# Substitutions at a nanobody's interface with a YCII-related protein

The target is a YCII-related domain-containing protein from an unclassified Mesorhizobium: MSTFREAVHASEQESTQGMLGLLVYALLLEKTPLWNEDAGGRIARIGEHIGYYAELERQNKVFLAGPFVDDPDHPDGMILLKVASEAEAHEIAQGDIFHVLKYRTYRVRPWLINKGALDLSVHFSDRSFNLA

The starting nanobody, numbered sequentially along its chain, is: QVQLQESGGGLVQPGGSLRLSCAASGSDFRIDDAGWYRQPPGKQREWVATILSSGSTRYADSVKGRFAISRDNAKNTVYLQMNDLKPEDTAVYYCNALHKKEVSWGQGTQVTVSS

Predicted structure:
């Protein structure tokens, strides 16, 4: 039995060999009824909310973030955190004014990024880049 | 279905203390996150304090160091200890609580700080 279990484990390791293997912690964000019921209070705090994650991005702790656009009011979203632990991901989420004021709830899910592609254009003359 | 009941408000002199309570009633309601808000006379409701399910606390700058939010899970109750009260703390105080994705509010309790 241990030989079978060891063989299955070794096969899984071989199938992921050479993949990126970047562990991130996904914050899955969902609105509460307060999102719309207290839109004025939420809008008054949106600068604080945006600035909070912009600072985390400067610290290389935010990998990707954005709303799900299948709702025209943009209530739900996801933030992928490059942090050391699930505990750190929870600490970051709990510092977000939108969670403190109950406009959103969150869940944390660890997510292993094995595949992806990025096309980057760099323009030498004006020293710009485009990410598409 | 879920009812929150604030208590502990009243008239107090400047520099005094009060403890507000927010008790949840109704079947199977458990408080995940809770908060206190206040509405001063003629002003919009403003956030005061939050206690998260983790036990972490957050405070508005105007009350830091003077107010303390806490909870007693056995009693399904959230507290706001208010110390060094000032006339500008005069307001109707409301609690709210999150359970799953639903937010419930209490009806409010009056706090008046006046000599």
């Amino acid at each position: 039995m241990s030989t079978f279990r060891e063989a299955v484990h070794a096969s899984e390791q071989e199938s992921t060999q050479g993949m990126l293997g970047l562990l991130v912690y996904a914050l899955l964000l969902e609105k509460t009824p307060l999102w719309n019921e207290d839109a004025g209070g939420r809008i008054a705090r949106i600068g604080e909310h945006i600035g909070y994650y912009a600072e985390l991005e400067r610290q290389n702790k935010v990998f990707l973030a954005g709303p799900f656009v299948d709702d025209p009011d943009h209530p739900d979203g996801m933030i992928l955190l490059k942090v050391a632990s699930e505990a750190e991901a929870h600490e970051i989420a709990q510092g977000d004014i939108f969670h403190v004021l109950k406009y959103r709830t969150y869940r944390v899910r660890p997510w292993l990024i094995n595949k992806g592609a990025l096309d980057l254009s760099v323009h030498f003359s004006d020293r710009s880049f485009n990410l598409a | 279905q879920v009812q929150l009941q604030e208590s502990g408000g009243g008239l107090v002199q400047p520099g005094g203390s009060l403890r507000l309570s927010c008790a949840a009633s109704g079947s199977d309601f458990r408080i995940d996150d809770a908060g206190w808000y206040r509405q001063p006379p003629g002003k919009q409701r403003e956030w005061v304090a939050t206690i998260l399910s983790s036990g972490s606390t957050r405070y508005a700058d105007s009350v830091k160091g003077r107010f303390a939010i806490s909870r007693d899970n056995a009693k399904n109750t959230v507290y706001l200890q208010m110390n060094d009260l000032k006339p500008e703390d005069t307001a109707v105080y409301y609690c709210n609580a999150l359970h799953k994705k639903e937010v419930s509010w209490g009806q409010g309790t009056q706090v008046t700080v006046s000599s």

Nothing here is measured: the structures and the effects on binding are all computed predictions.

## The CDR loops

The first design changes binder Ala34 to Leu, Leu98 to His and Glu102 to Asp. Beforehand, the Ala34 backbone in CDR1 hydrogen-bonds to target Lys102. In CDR3, Leu98 rests against target Lys102 and Thr105, and Glu102 grazes target Pro33. The predicted consequence for complex formation is a large loss. No reliable binding pose emerges, so the starting sequence remains the working design. Crowding around the target lysine is plausible, but no single substitution can be blamed.

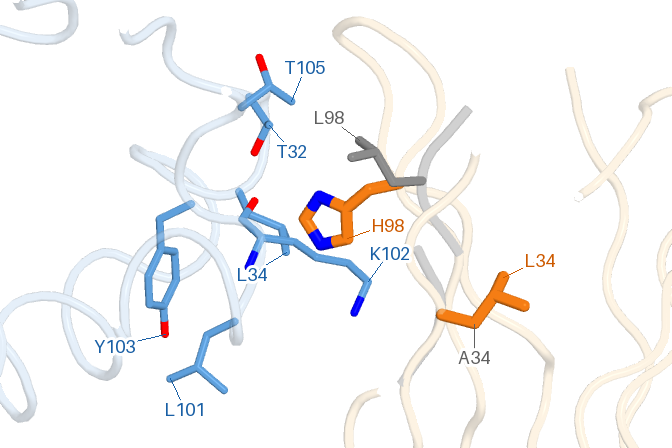
Leu98 to His and Ala34 to Leu are overlaid on the earlier pose, with old side chains gray, new ones orange and target residues, including Lys102 and Thr105, blue. The close-ups each come from a single predicted structure, whose polar contacts are dashed; the discussion ignores those that don't recur across predictions.

Next come Asp32 to Ser, Ser56 to Arg and Glu102 to Lys. Asp32 has no consistent partner, while Ser56 and Glu102 only brush target Gln94 and Pro33, respectively. The computed outcome for engagement of the target is far worse, with no trustworthy placement of the binder. Each substitution makes the net charge more positive, which may matter even at the interface's edge.

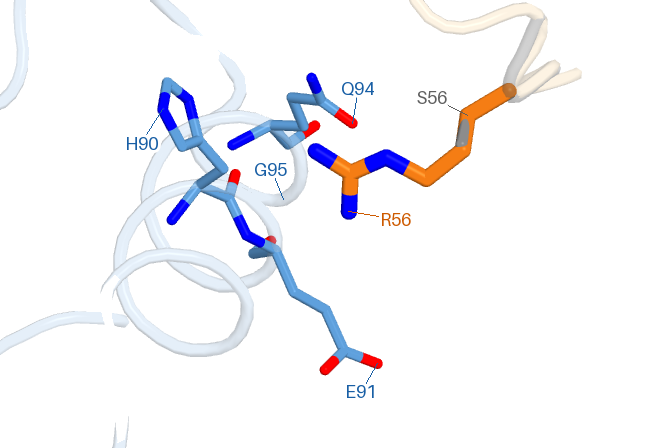
Ser56 to Arg is overlaid on the earlier pose near target Glu91 and Gln94.

Arg58 to Gln alters a CDR2 residue that hydrogen-bonds to the backbone of target Gln94 and lies against target Val100. With this substitution, the binder is predicted to bind far less tightly, and its position becomes uncertain. Glutamine can also donate hydrogen bonds, so arginine's longer reach or positive charge is probably what suits this site.

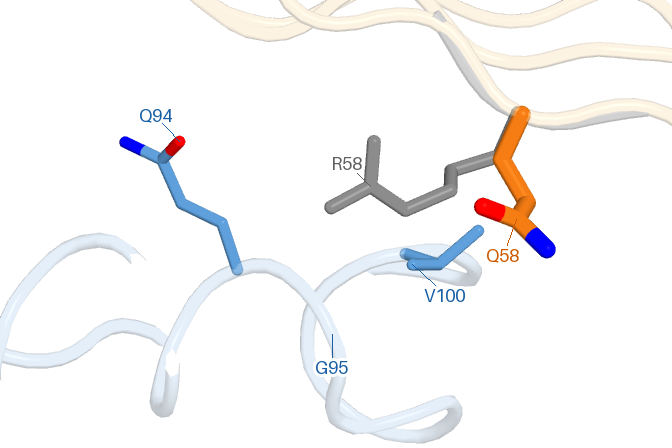
Arg58 to Gln is shown in the earlier pose with target Gln94, Gly95 and Val100.

Another design combines Asp32 to Glu, Gly35 to Ser and Ser56 to Val. Asp32 lacks a steady contact, Gly35 just reaches target Lys102, and Ser56 skims target Gln94. The modelled effect on complex formation is a gain, and all three substitutions enter the working design.

Ser35 now hydrogen-bonds to target Lys102, while Glu32 and Val56 engage no more than their predecessors. Elsewhere, binder Asp33 gains a hydrogen bond to target His99, against which binder Leu52 also settles. Binder Trp47 trades target Val100 for Arg45, and binder Val103 leaves target Thr32. A small hydroxyl partner for the lysine is an attractive explanation, although Ser35 is not tested alone.

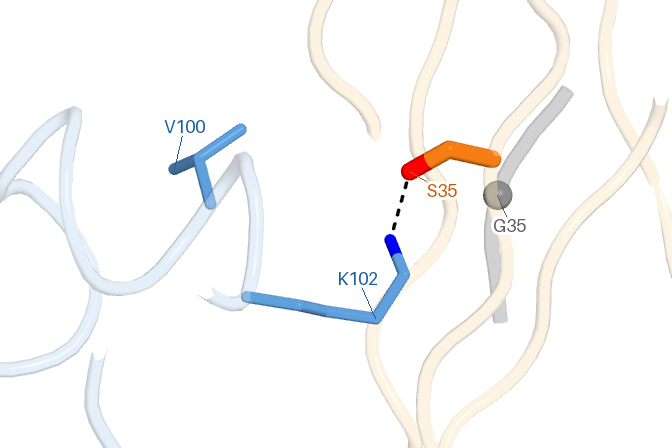
Gly35 to Ser is shown with target Val100 and Lys102.

## The surface around target Val100 and Lys102

Thr50 to Leu, Leu52 to Val and Asn96 to Met come together. Thr50 sits against target Val100 and hydrogen-bonds to its backbone, Leu52 covers target Gln94 and His99, and Asn96 both touches and hydrogen-bonds to target Lys102. The predicted result for target engagement is a steep decline, without a dependable pose. Leucine and methionine cannot reproduce the polar side-chain bonds of threonine and asparagine, which may contribute.

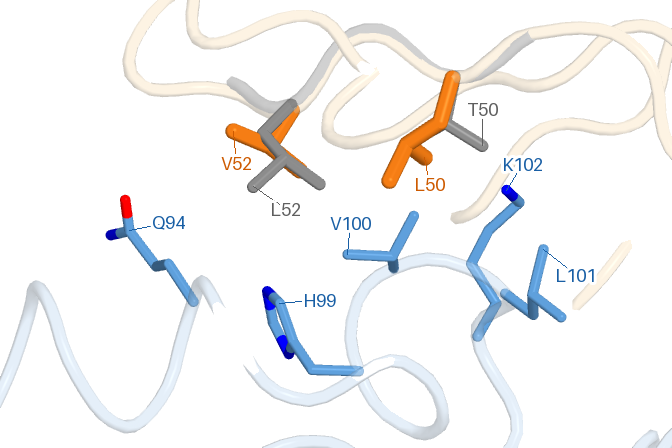
Thr50 to Leu and Leu52 to Val are overlaid on the earlier pose beside target Gln94, His99 and Val100.

Asn96 to Gln, on its own, lengthens the side chain that hydrogen-bonds to target Lys102. In the prediction, the binder appears to hold the target much less tightly. It adopts a different pose, in which Gln96 only grazes target Arg45 and Leu101. Since the amide group is retained, the likely problem is geometry: one extra methylene can put it out of position.

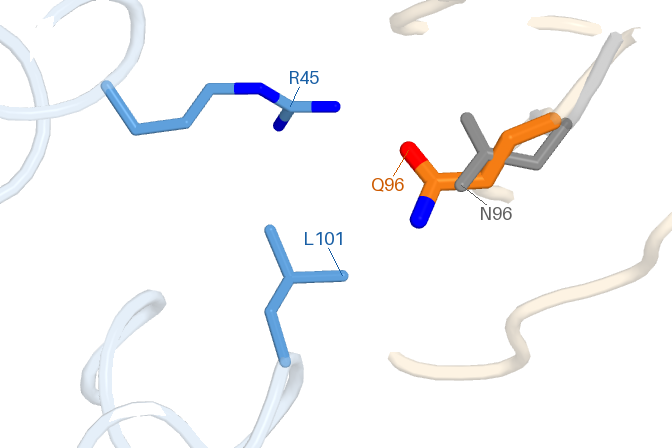
Asn96 to Gln is shown near target Arg45 and Leu101, with the old binder overlaid on the new pose.

The next design carries Asp33 to Pro, Thr50 to Ala and Val103 to Thr. Asp33 hydrogen-bonds to target His99 and leans on target Lys102, Thr50 bonds to the target Val100 backbone, and Val103 meets target Leu34. The expected consequence for complex formation is a large loss, and no credible arrangement is found. Proline and alanine remove hydrogen-bonding groups, while threonine brings polarity to a hydrophobic contact; any of these could be responsible.

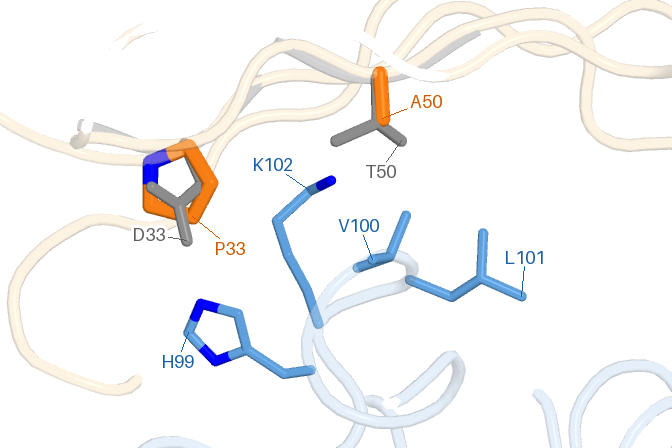
Thr50 to Ala and Asp33 to Pro are placed in the earlier pose beside target His99, Val100 and Lys102.

Leu52 to Asp replaces the side chain lying across target Gln94 and His99. The computed outcome for engagement is far poorer. The binder docks differently, leaving Asp52 in faint contact with target Ala44. A short, charged side chain probably covers the original patch poorly and is costly to remove from water.

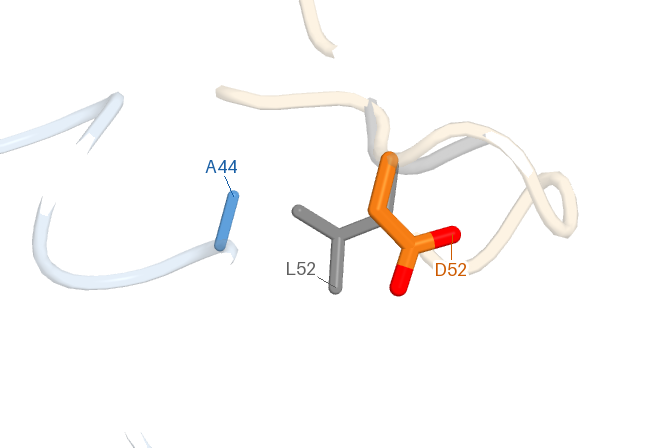
Leu52 to Asp is shown near target Ala44, with the old binder overlaid on the new pose.

Thr50 to Met, Leu52 to Gln and Ala97 to Ser follow. Thr50 bonds to target Val100, Leu52 contacts target Gln94 and His99, and Ala97 scarcely reaches target Lys102. With these substitutions, the binder is expected to bind much more weakly, and its pose is unresolved. Every design replacing Thr50 fares badly, suggesting that its small size and hydroxyl matter, though other substitutions always accompany the change.

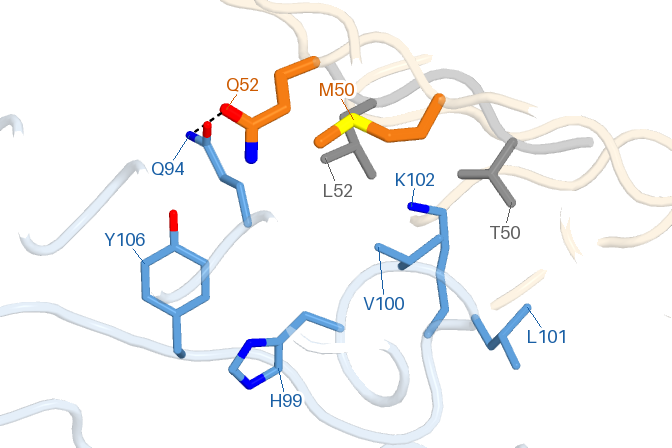
Thr50 to Met and Leu52 to Gln are shown with target Gln94, His99 and Val100.

Leu52 to Tyr again changes the residue resting on target Gln94 and His99. The predicted consequence for complex formation is a gain, and Tyr52 joins the working design.

Tyrosine keeps that packing and adds hydrogen bonds to the target backbone at Gln94 and Val100. Its ring probably supplies the coverage that aspartate lacks while carrying a hydroxyl within reach of the main chain. Binder Tyr37, Trp47 and Val56 gain packing against target Leu101, Val100 and Gln94, respectively. In exchange, binder Asp33 and Ser54 lose their hydrogen bonds to target His99 and Gln94, and Trp47 leaves target Arg45.

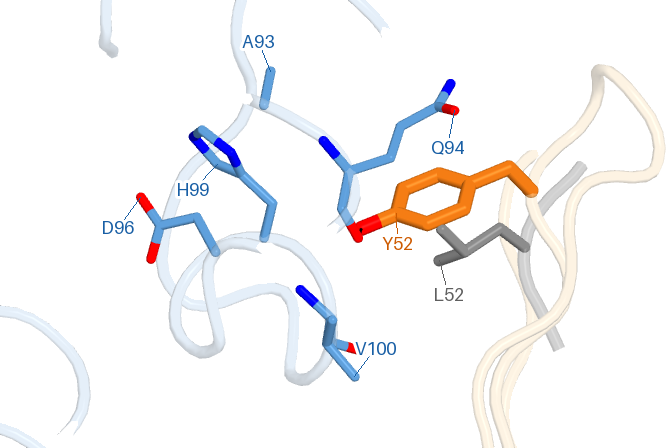
Leu52 to Tyr is shown with target Gln94, His99 and Val100.

## The CDR3 and CDR2 sides of the interface

Ser35 to Asp, Leu98 to Thr and Lys101 to Asp are made together. Ser35 hydrogen-bonds to target Lys102, Leu98 lies against target Thr105, and Lys101 forms a salt bridge with target Glu30. The modelled outcome for engagement is a large loss, with no reliable pose. Aspartate at position 101 would face another negative charge, so repulsion is one reasonable suspect.

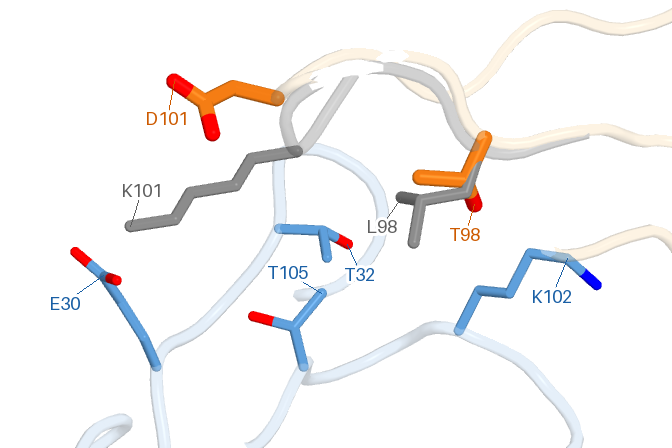
Lys101 to Asp and Leu98 to Thr are overlaid on the earlier pose near target Glu30 and Thr105.

Arg58 to Leu revisits the arginine that bonds to the target Gln94 backbone and rests on target Val100. With leucine there, the binder is predicted to bind far less tightly. Leu58 still contacts target Val100, and binder Val103 regains target Thr32, but the hydrogen bond is gone. Together with the glutamine result, this suggests that neither packing alone nor a shorter polar group replaces arginine.

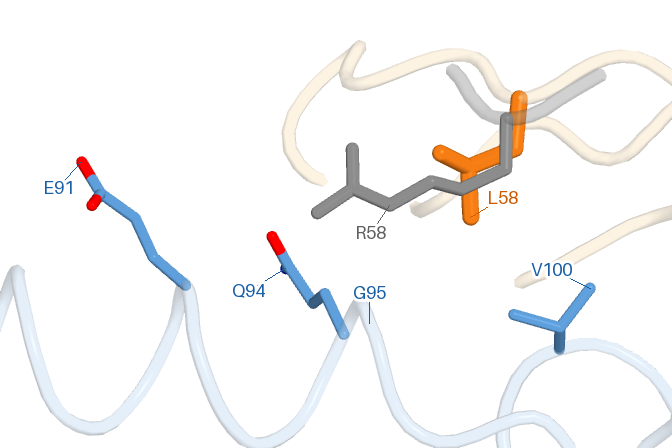
Arg58 to Leu is shown with target Glu91, Gln94 and Val100.

Another design makes Ser35 to Tyr, Lys101 to Asn and Glu102 to Trp. The old residues provide, in order, a hydrogen bond to target Lys102, a salt bridge to target Glu30 and a glancing contact with target Pro33. The computed effect on complex formation is a severe loss, and the binder cannot be placed with confidence. Bulky rings may crowd the interface, and neutral asparagine cannot preserve the salt bridge.

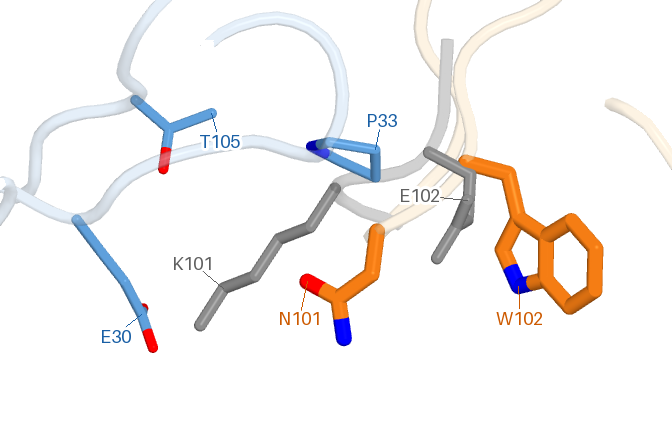
Lys101 to Asn and Glu102 to Trp are placed in the earlier pose beside target Glu30 and Pro33.

Next are Tyr52 to Phe, Ser54 to Ile and Val103 to Thr. Tyr52 bonds to the target backbone at Gln94 and Val100, Ser54 brushes target Gln94, and Val103 contacts target Leu34. The predicted outcome for engagement is far worse, with no convincing pose. Phenylalanine lacks tyrosine's hydroxyl, but the accompanying substitutions prevent assigning the loss to that difference.

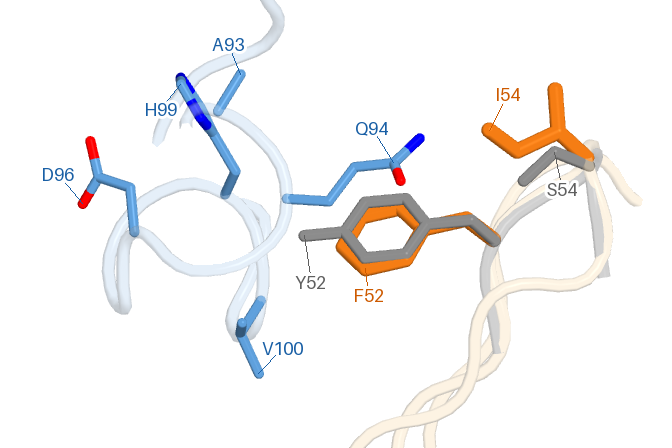
Tyr52 to Phe and Ser54 to Ile are overlaid on the earlier pose near target Gln94, His99 and Val100.

Ser54 to Ile alone changes a residue in only light contact with target Gln94. With it, the binder is expected to bind much less tightly. Ile54 makes the same marginal contact, so the contacts do not explain the result. This substitution could, however, account for the preceding loss without any contribution from Phe52.

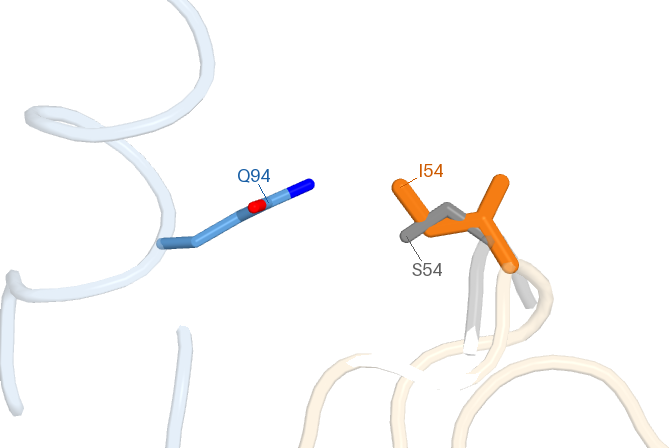
Ser54 to Ile is shown with target Gln94.

## The whole interface

The best design carries Asp32 to Glu, Gly35 to Ser, Leu52 to Tyr and Ser56 to Val. It has a confidently modelled interface and is predicted to bind far better than the starting nanobody.

Its sequence is: QVQLQESGGGLVQPGGSLRLSCAASGSDFRIEDASWYRQPPGKQREWVATIYSSGVTRYADSVKGRFAISRDNAKNTVYLQMNDLKPEDTAVYYCNALHKKEVSWGQGTQVTVSS

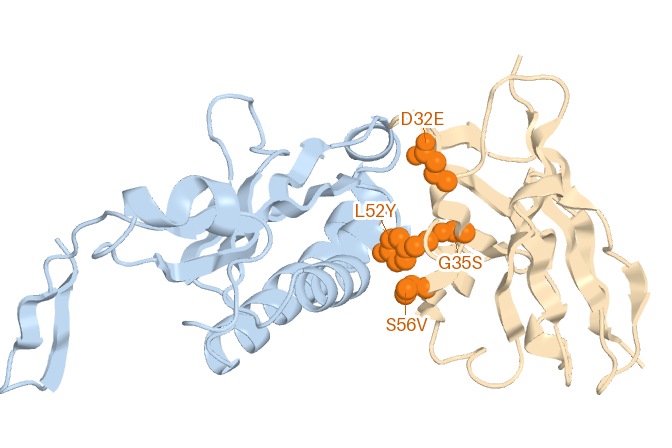
The whole complex shows the target in pale blue and the binder in pale orange, with side chains that differ from the start as orange spheres.

The predictions favor a binder that packs against the target's Gln94 to Val100 stretch while hydrogen-bonding to its backbone, using tyrosine at binder position 52, arginine at 58 and probably threonine at 50. Target Lys102 appears to prefer compact, neutral polar partners: asparagine at 96 and, less certainly, serine at 35.

Around these, binder Tyr37, Trp47, Leu98 and Val103 supply aromatic or aliphatic packing, and binder Lys101 offers a positive charge to target Glu30, though none is tested alone. The predictions argue most directly against shortening binder Arg58, lengthening Asn96, or placing aspartate at 52 or isoleucine at 54.